# Side chains along a strand: a minibinder for a tail assembly chaperone

A methionine on an exposed β-strand marked this site on the target, a tail assembly chaperone from Alphaproteobacteria. The starting design, a 94-residue minibinder, paired its first strand with that strand and laid its first helix alongside.

Target sequence: MGDEIKTSAEAMEQAAGPRMHEVHTDDTTPNTRDQALPKKVKSQPVDQKSPAQWAYERTVVYLKKFEESLDDQHEVAMGFVGADAGVLRIEGMGYFDPDIVTFYGADPTGAKMQLVQHVSQLSVVFRALPKAVEQKAPNRIGFKLAQDLDTA

Starting binder sequence: SVFRIAIEATAALLEALEENKLESSLVTLVILQSEDKIKMKAKFANGVEVEKEFEYDEDEESEEEIRERLYEAAEEIFEEIIEKMREARERRNQ

Backbone model:
């Protein structure tokens, strides 16, 4: 049982929590809101996050959700609308305050890539690609990124 | 590694863009490494694009020489961005 009586500060903190709304054509499709969100996403009020931090955190939430829908033969890659960079198998993500998000990984030829984007131009597509033949298990970068957001 | 140095030079480029209030229109900045080459591409919302290739030879150059040349390349990219942004502004005003 949580607090039966909340202070004004506690009520505002909960009201400032993540807002998300989804409708799916299949009513049995899990809603992203039903997941356990990372600690930092839930506990820090949005108005105390930089645009970069907030965009990063939301991207991680959706990335992990997408990965959870994949079987063990597929892993996520990202496409970037307008970037003409193709699809990037993500190996890392970061942000650079106040408003830059960055992505690290490899392009389809295996070349190392960094992609840097301002939050106002951020537009990504998640794709399921077959894992590399030599890998025993698919990469799950979203799980690792979400775990980082759970640390104190 | 040379890729890590390129990332450092990219951070300096981003700071320069920020100081000139150009970062908010940055659609992408891509750094790509293959076969002893670094390609750097920047694309902006108004259609300005800059692309440079940087070739290096780790057998002939020290890490510090490559670093210096990469930072010079990033500076050249920044200067070209500024010039193309000025040209785009002038066309819009004509």
């Amino acid at each position: 049982m949580g607090d039966e009586i909340k202070t004004s500060a506690e009520a505002m903190e909960q009201a400032a929590g993540p807002r998300m709304h989804e409708v799916h054509t299949d009513d049995t499709t899990p809603n992203t809101r039903d997941q356990a969100l990372p600690k930092k996403v839930k506990s820090q009020p949005v108005d105390q996050k930089s645009p970069a931090q907030w965009a990063y955190e939301r991207t991680v939430v959706y990335l992990k959700k997408f990965e959870e829908s994949l079987d063990d033969q597929h892993e996520v890659a990202m496409g970037f609308v307008g970037a003409d960079a193709g699809v990037l198998r993500i190996e890392g993500m970061g942000y650079f305050d106040p408003d830059i998000v960055t992505f690290y990984g490899a392009d389809p030829t295996g070349a190392k890539m960094q992609l840097v984007q301002h939050v106002s131009q951020l537009s990504v597509v998640f794709r399921a690609l077959p894992k590399a033949v030599e890998q025993k298990a698919p990469n799950r970068i979203g799980f690792k990124l979400a775990q980082d957001l759970d640390t104190a | 590694s040379v890729f890590r140095i390129a990332i450092e030079a990219t951070a300096a480029l981003l700071e320069a863009l920020e100081e000139n209030k150009l970062e908010s229109s940055l659609v992408t900045l891509v750094i790509l490494q293959s076969e002893d080459k670094i390609k750097m591409k920047a694309k902006f919302a108004n259609g300005v694009e800059v692309e440079k290739e940087f070739e290096y030879d780790e057998d002939e150059e020290s890490e510090e020489e490559i670093r210096e040349r990469l930072y010079e390349a990033a500076e050249e990219i920044f200067e070209e961005i500024i010039e193309k942004m000025r040209e785009a502004r002038e066309r819009r005003n004509q």

All structures were predicted, and each outcome came from comparing computed interfaces rather than from measurement.

Backbone hydrogen bonds joined binder Leu29, Ile31 and Gln33 to target Val116, Gln114 and Lys112, on either side of the methionine, Met113. Every change was made in the binder, on the current lead.

## The start of the first helix

Trial 1, Ile7Val, shortened a side chain that rested on target Tyr104 and Gln114. Predicted binding was about the same, and the change was not kept. Valine reached both residues, so the extra methyl group seemed dispensable.

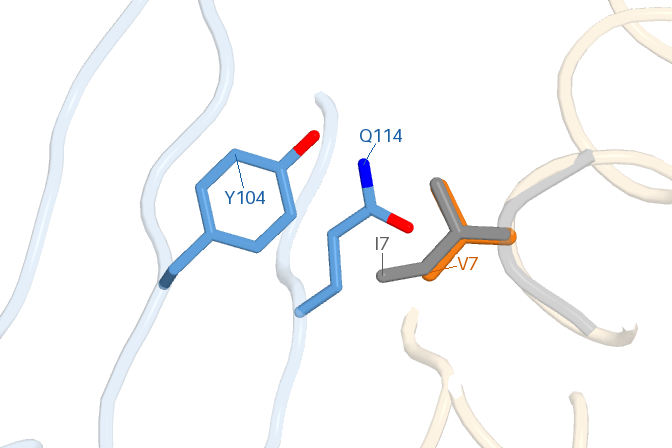
Ile7Val, with the old side chain in gray, the new one in orange, and target Tyr104 and Gln114 in blue. Only one of the repeated predictions is pictured each time, with dashes for its possible hydrogen bonds; the discussion ignores those that don't recur across predictions.

Trial 2, Phe3Ile, removed a ring lying against target Lys112, Met113 and Gln114. This was a poorer predicted binder. It could not be placed on the target with confidence, so a need for the broad ring was only an inference.

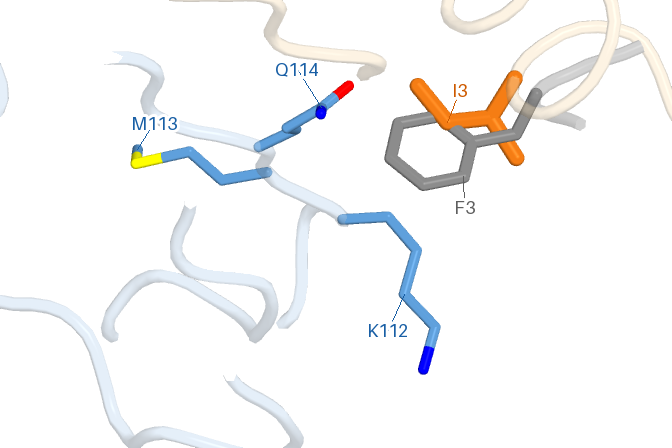
Phe3Ile beside target Lys112, Met113 and Gln114.

## The paired strand

Trial 3 was Thr28Asn + Leu32Val. Threonine had contacted target Ala83 and Leu115, and leucine target Ala111 and Met113. The pair gave a better predicted binder, which became the current lead. Asn28 stayed against Leu115 and hydrogen-bonded to the backbone of target Gly82, while Val32 only grazed the target. The amide's longer polar reach may have helped, though this trial could not separate the changes.

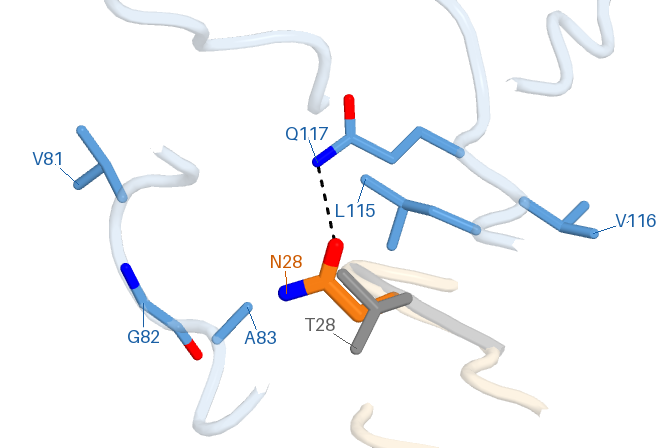
Thr28Asn among target Gly82, Ala83, Leu115 and Gln117.

## The helix face and its neighbors

In trial 4, Phe3Tyr + Ser24Asp altered the ring over target Lys112 to Gln114 and a loop serine that touched target His118 and made a backbone hydrogen bond to Ser120. The result was a comparable predicted binder and was set aside. Tyr3 hydrogen-bonded to the backbone of target Met113, while Asp24 sat near the like charge of target Asp99. A gain and a penalty may have cancelled, or both may have been small.

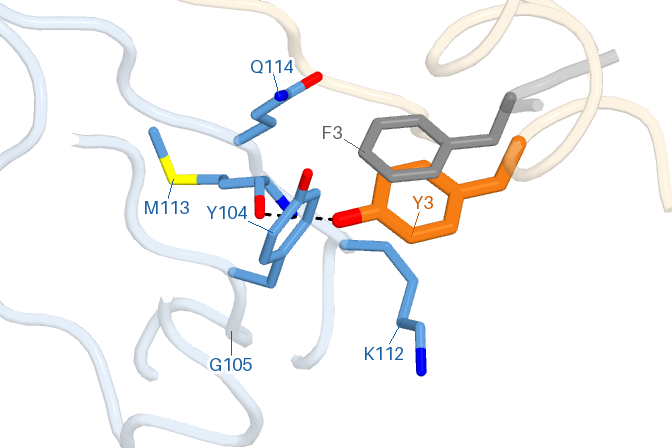
Phe3Tyr with target Tyr104, Lys112, Met113 and Gln114.

Trial 5, Leu14Phe + Leu26Lys, replaced a helix leucine resting on target Val116 and a loop leucine that skimmed target Val116, His118 and Gln121. A poorer predicted binder resulted. Phe14 lay against His118 and Gln121 instead, and Lys26 found no lasting partner. Lost hydrophobic packing around Val116 was a plausible cause.

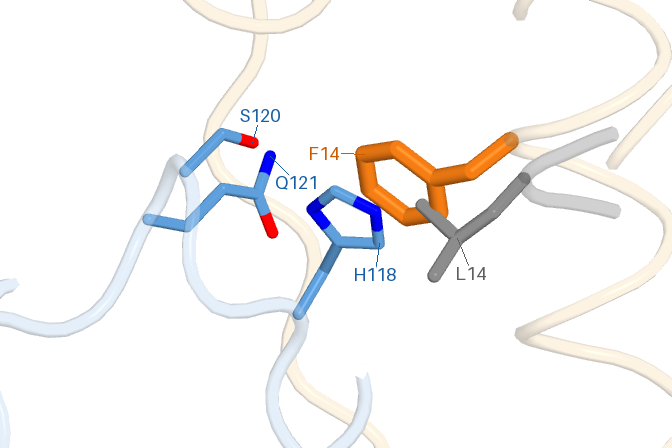
Leu14Phe near target His118, Ser120 and Gln121, with the old binder laid onto the new pose.

Trial 6, Phe3Tyr + Val32Phe, changed the ring on target Lys112 to Gln114 and the valine loosely adjoining target Asp107 and Ala111 to Met113. The design was a poorer predicted binder. Tyr3 repeated its hydrogen bond, and Phe32 leaned on Met113. Since tyrosine had been tolerated in trial 4, bulk at position 32 was the likelier cost.

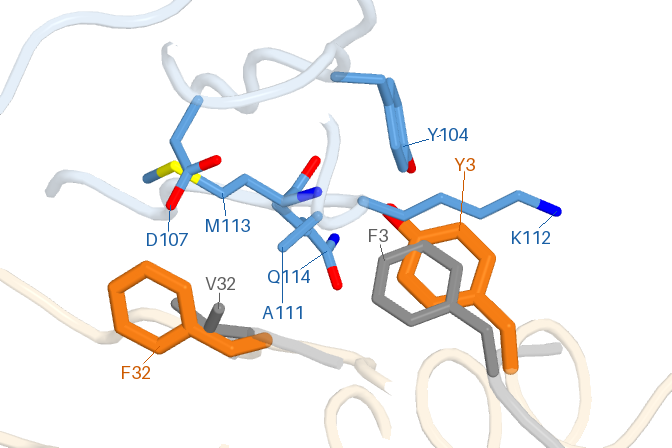
Phe3Tyr + Val32Phe around target Asp107, Ala111, Lys112 and Met113.

Trial 7, Ile7Thr, put a hydroxyl where isoleucine had met target Tyr104 and Gln114. It produced a better predicted binder and was carried forward. Thr7 kept the same partners, so the contacts did not explain the gain. A small polar group may have suited the neighboring phenol and amide better than isoleucine or valine did.

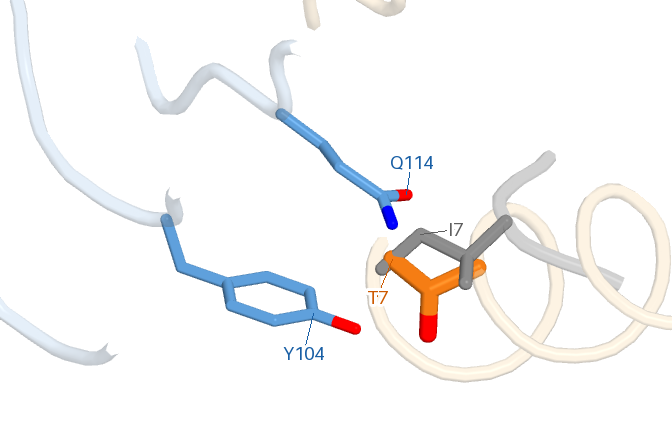
Ile7Thr against target Tyr104 and Gln114.

## The strand and its flanks

Trial 8, Gln33Tyr, changed a residue that held target Lys112 backbone to backbone. The variant was a poorer predicted binder. Tyr33 kept that bond and settled onto target Lys112 and Met113, but binder Phe3 lost its contacts with Met113 and Gln114, and binder Thr7 also left Gln114. The new ring probably competed with the helix for this surface.

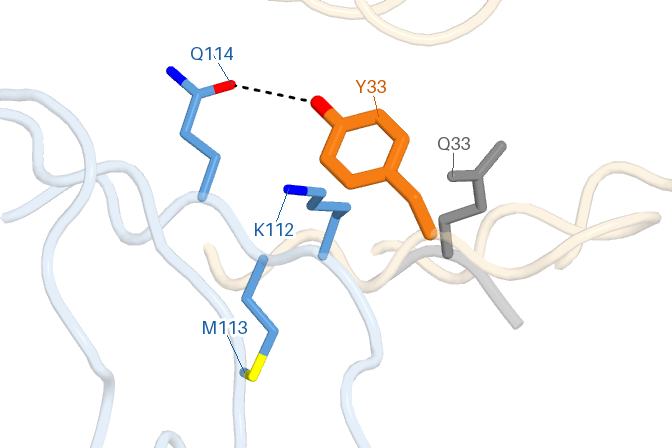
Gln33Tyr beside target Lys112, Met113 and Gln114.

Trial 9, Asn28Thr, restored the starting residue where asparagine now lightly touched target Gly82, Ala83 and Leu115 to Gln117. Reverting made a poorer predicted binder. Thr28 made similar faint contacts but did not reach Gly82. This isolated a benefit of asparagine, possibly from its reach toward that target loop.

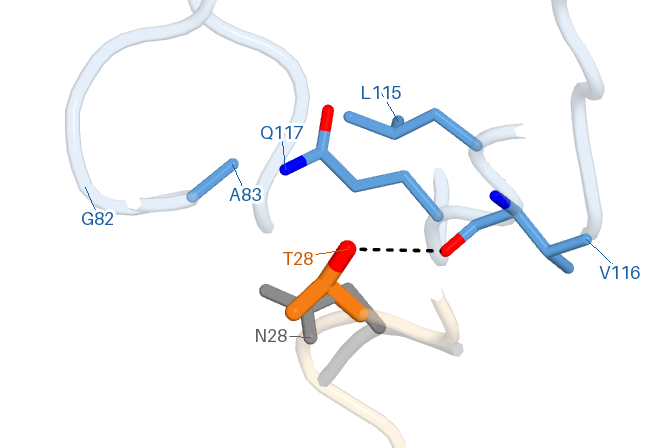
Asn28Thr among target Gly82, Ala83, Leu115 and Gln117.

Trial 10, Leu26Phe, enlarged a side chain that had brushed target Ile100, Val116 and His118. The outcome was a poorer predicted binder. Phe26 pressed on Ile100 and Val116, while binder Glu23 and Leu29 lost their respective contacts with them. The ring appeared to displace existing packing.

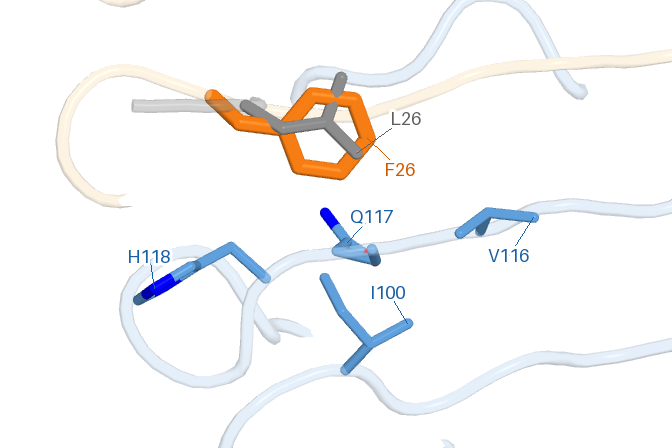
Leu26Phe with target Ile100, Val116, Gln117 and His118.

Trial 11 was Thr7Val + Val32Phe, at positions touching target Tyr104 and Gln114, and target Met113, respectively. It yielded a far poorer predicted binder. Val7 kept its partners, and Phe32 spread across target Asp107, Ala111 and Met113. Earlier trials suggested that two costs had added up: the lost hydroxyl and the oversized ring.

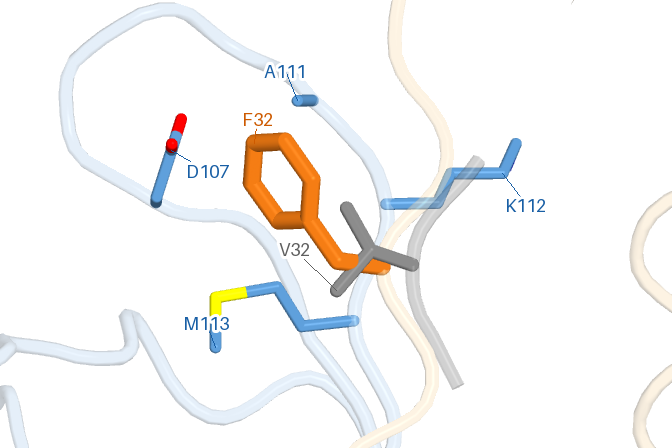
Val32Phe against target Asp107, Ala111, Lys112 and Met113.

In trial 12, Leu14Lys + Val30Ile replaced the leucine on target Phe96 and Val116 and a valine at the fringe of target Met113 to Leu115. This design was a much poorer predicted binder. Lys14 formed a salt bridge with target Asp99 and touched Ile100, Ile30 reached target Asp84, Ala85 and Leu115, and binder Thr7 traded its packing for a hydrogen bond. The salt bridge probably failed to repay the lost hydrophobic contact, though neither change was tested alone.

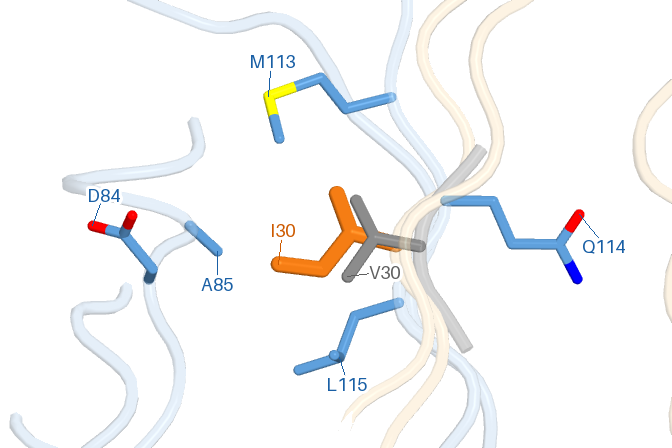
Val30Ile near target Asp84, Ala85 and Leu115.

## The loop and the strand that follows

Trial 13 was Glu23Leu + Val27Lys. Glutamate had touched target Ile100 close to the negative Asp99, while valine had contacted target Gln121 and paired with the His118 backbone. A better predicted binder emerged and became the current lead. Leu23 covered target Phe96 and Ile100, and Lys27 kept valine's contacts. Binder Ser24 gained hydrogen bonds to Asp99 and His118, and binder Asn28 to target Gln117. Exchanging a repelled charge for hydrophobic packing was the likely reason, although Lys27 may have contributed.

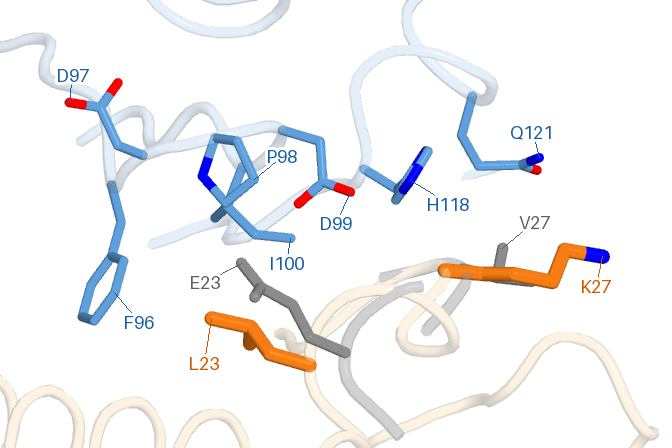
Glu23Leu + Val27Lys with target Phe96, Asp99, Ile100, His118 and Gln121.

Trial 14, Leu29Ile + Val30Leu, varied the leucine paired with target Val116 and the valine grazing target Met113 to Leu115. It was neither a better nor a poorer predicted binder, and the current lead stood. Ile29 held Val116, and Leu30 met target Asp84, Ala85, Met113 and Leu115. The new hydrogen bonds of binder Ser24 and Asn28 disappeared, perhaps offsetting that packing.

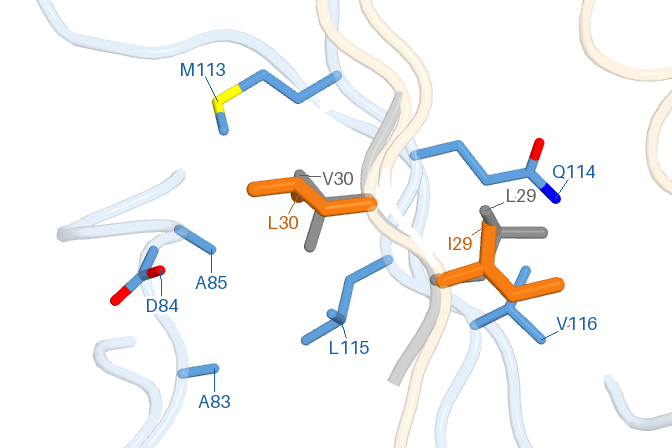
Leu29Ile + Val30Leu beside target Asp84, Ala85, Met113, Leu115 and Val116.

Trial 15, Ser24Arg + Val30Pro, replaced the serine bonded to target Asp99 and His118, along with the same lightly engaged valine. The pair made a far poorer predicted binder. The binder shifted on the target, Arg24 had no stable contact, Pro30 scarcely met the target strand, and binder Leu23 left target Phe96. Proline lacks a backbone NH and fits β-strands badly, so it may have distorted the pairing; losing serine's bonds could also have mattered.

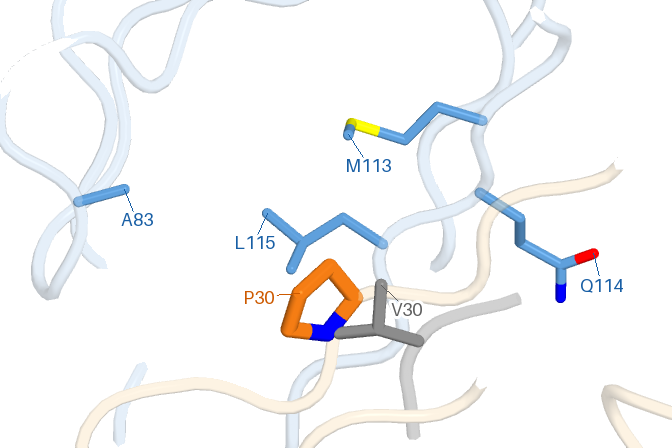
Val30Pro near target Ala83, Met113, Gln114 and Leu115.

## The second helix and the strand's backbone pairs

Trial 16, Ala74Tyr, changed a second-helix residue with no lasting target contact. Predicted binding stayed about level, and the change was dropped. Tyr74 also made no lasting contact, presumably being too remote to matter.

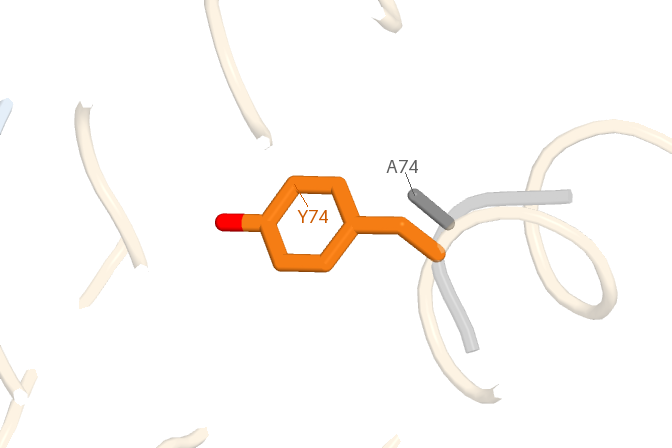
Ala74Tyr, with no target residue close enough to be drawn.

Trial 17 tested Leu29Ile alone, where leucine both rested on target Val116 and bonded to its backbone. The variant was a similar predicted binder and was not adopted. Isoleucine preserved both interactions, suggesting that either aliphatic shape served.

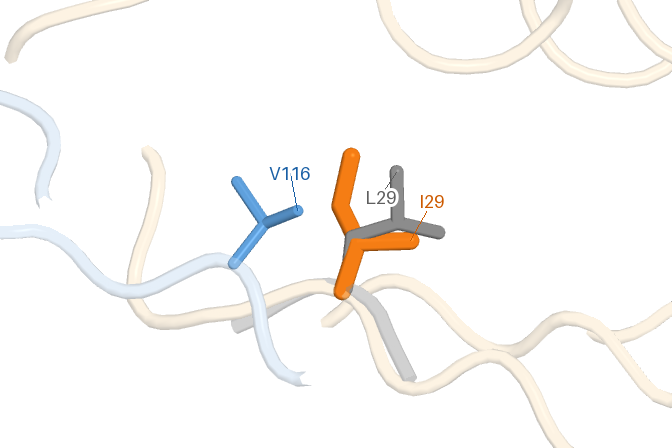
Leu29Ile against target Val116.

Trial 18, Gln33Gly, removed the side chain from the backbone partner of target Lys112. This was about as good a predicted binder as the current lead, which stayed. Glycine kept the hydrogen bond, so the position seemed to contribute mainly through its backbone.

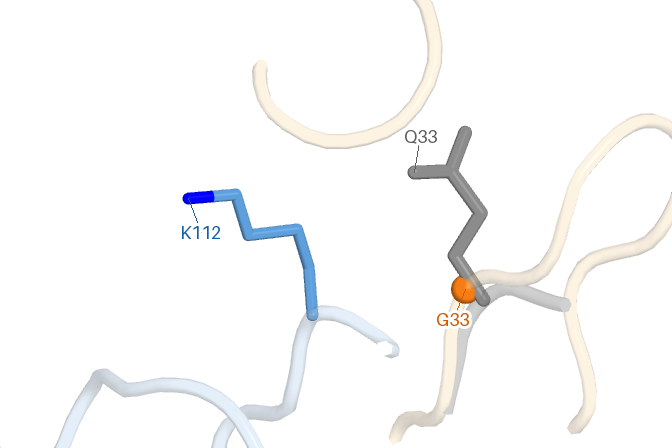
Gln33Gly beside target Lys112.

## The whole interface

The best design came from trial 13 and carried Ile7Thr + Glu23Leu + Val27Lys + Thr28Asn + Leu32Val. It was a far better predicted binder than the start, with a confidently modelled interface.

Final binder sequence: SVFRIATEATAALLEALEENKLLSSLKNLVIVQSEDKIKMKAKFANGVEVEKEFEYDEDEESEEEIRERLYEAAEEIFEEIIEKMREARERRNQ

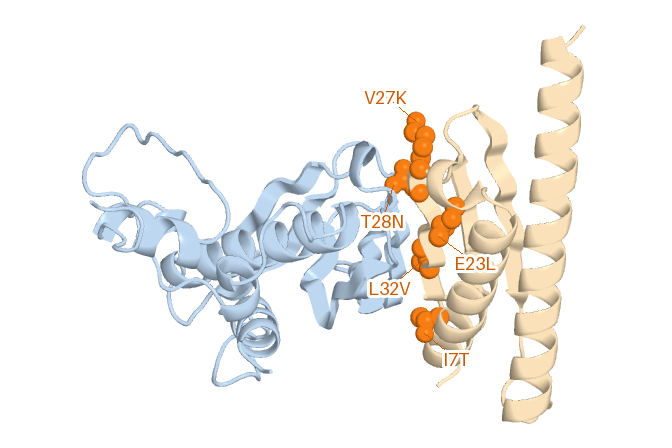
The final complex, with the target in pale blue, the binder in pale orange, and side chains that differ from the start as orange spheres.

The predictions favored a binder strand paired through positions 27, 29, 31 and 33 with target His118, Val116, Gln114 and Lys112. Along it, they preferred asparagine to threonine at 28, accepted leucine or isoleucine at 29, and needed no side chain at 33. On the binder's helix they favored an aromatic ring at 3 and a small, polar threonine at 7. The best design also covered target Phe96, Ile100 and Val116 with leucines at 14 and 23, offered Ser24 to target Asp99, and had a compact valine at 32, though these positions were only tested in combination.

The predictions argued against aromatic rings at binder positions 26 and 33, and probably 32. Less directly, they disfavored lysine or phenylalanine at 14, an acid at 23 beside target Asp99, and proline within the pairing strand.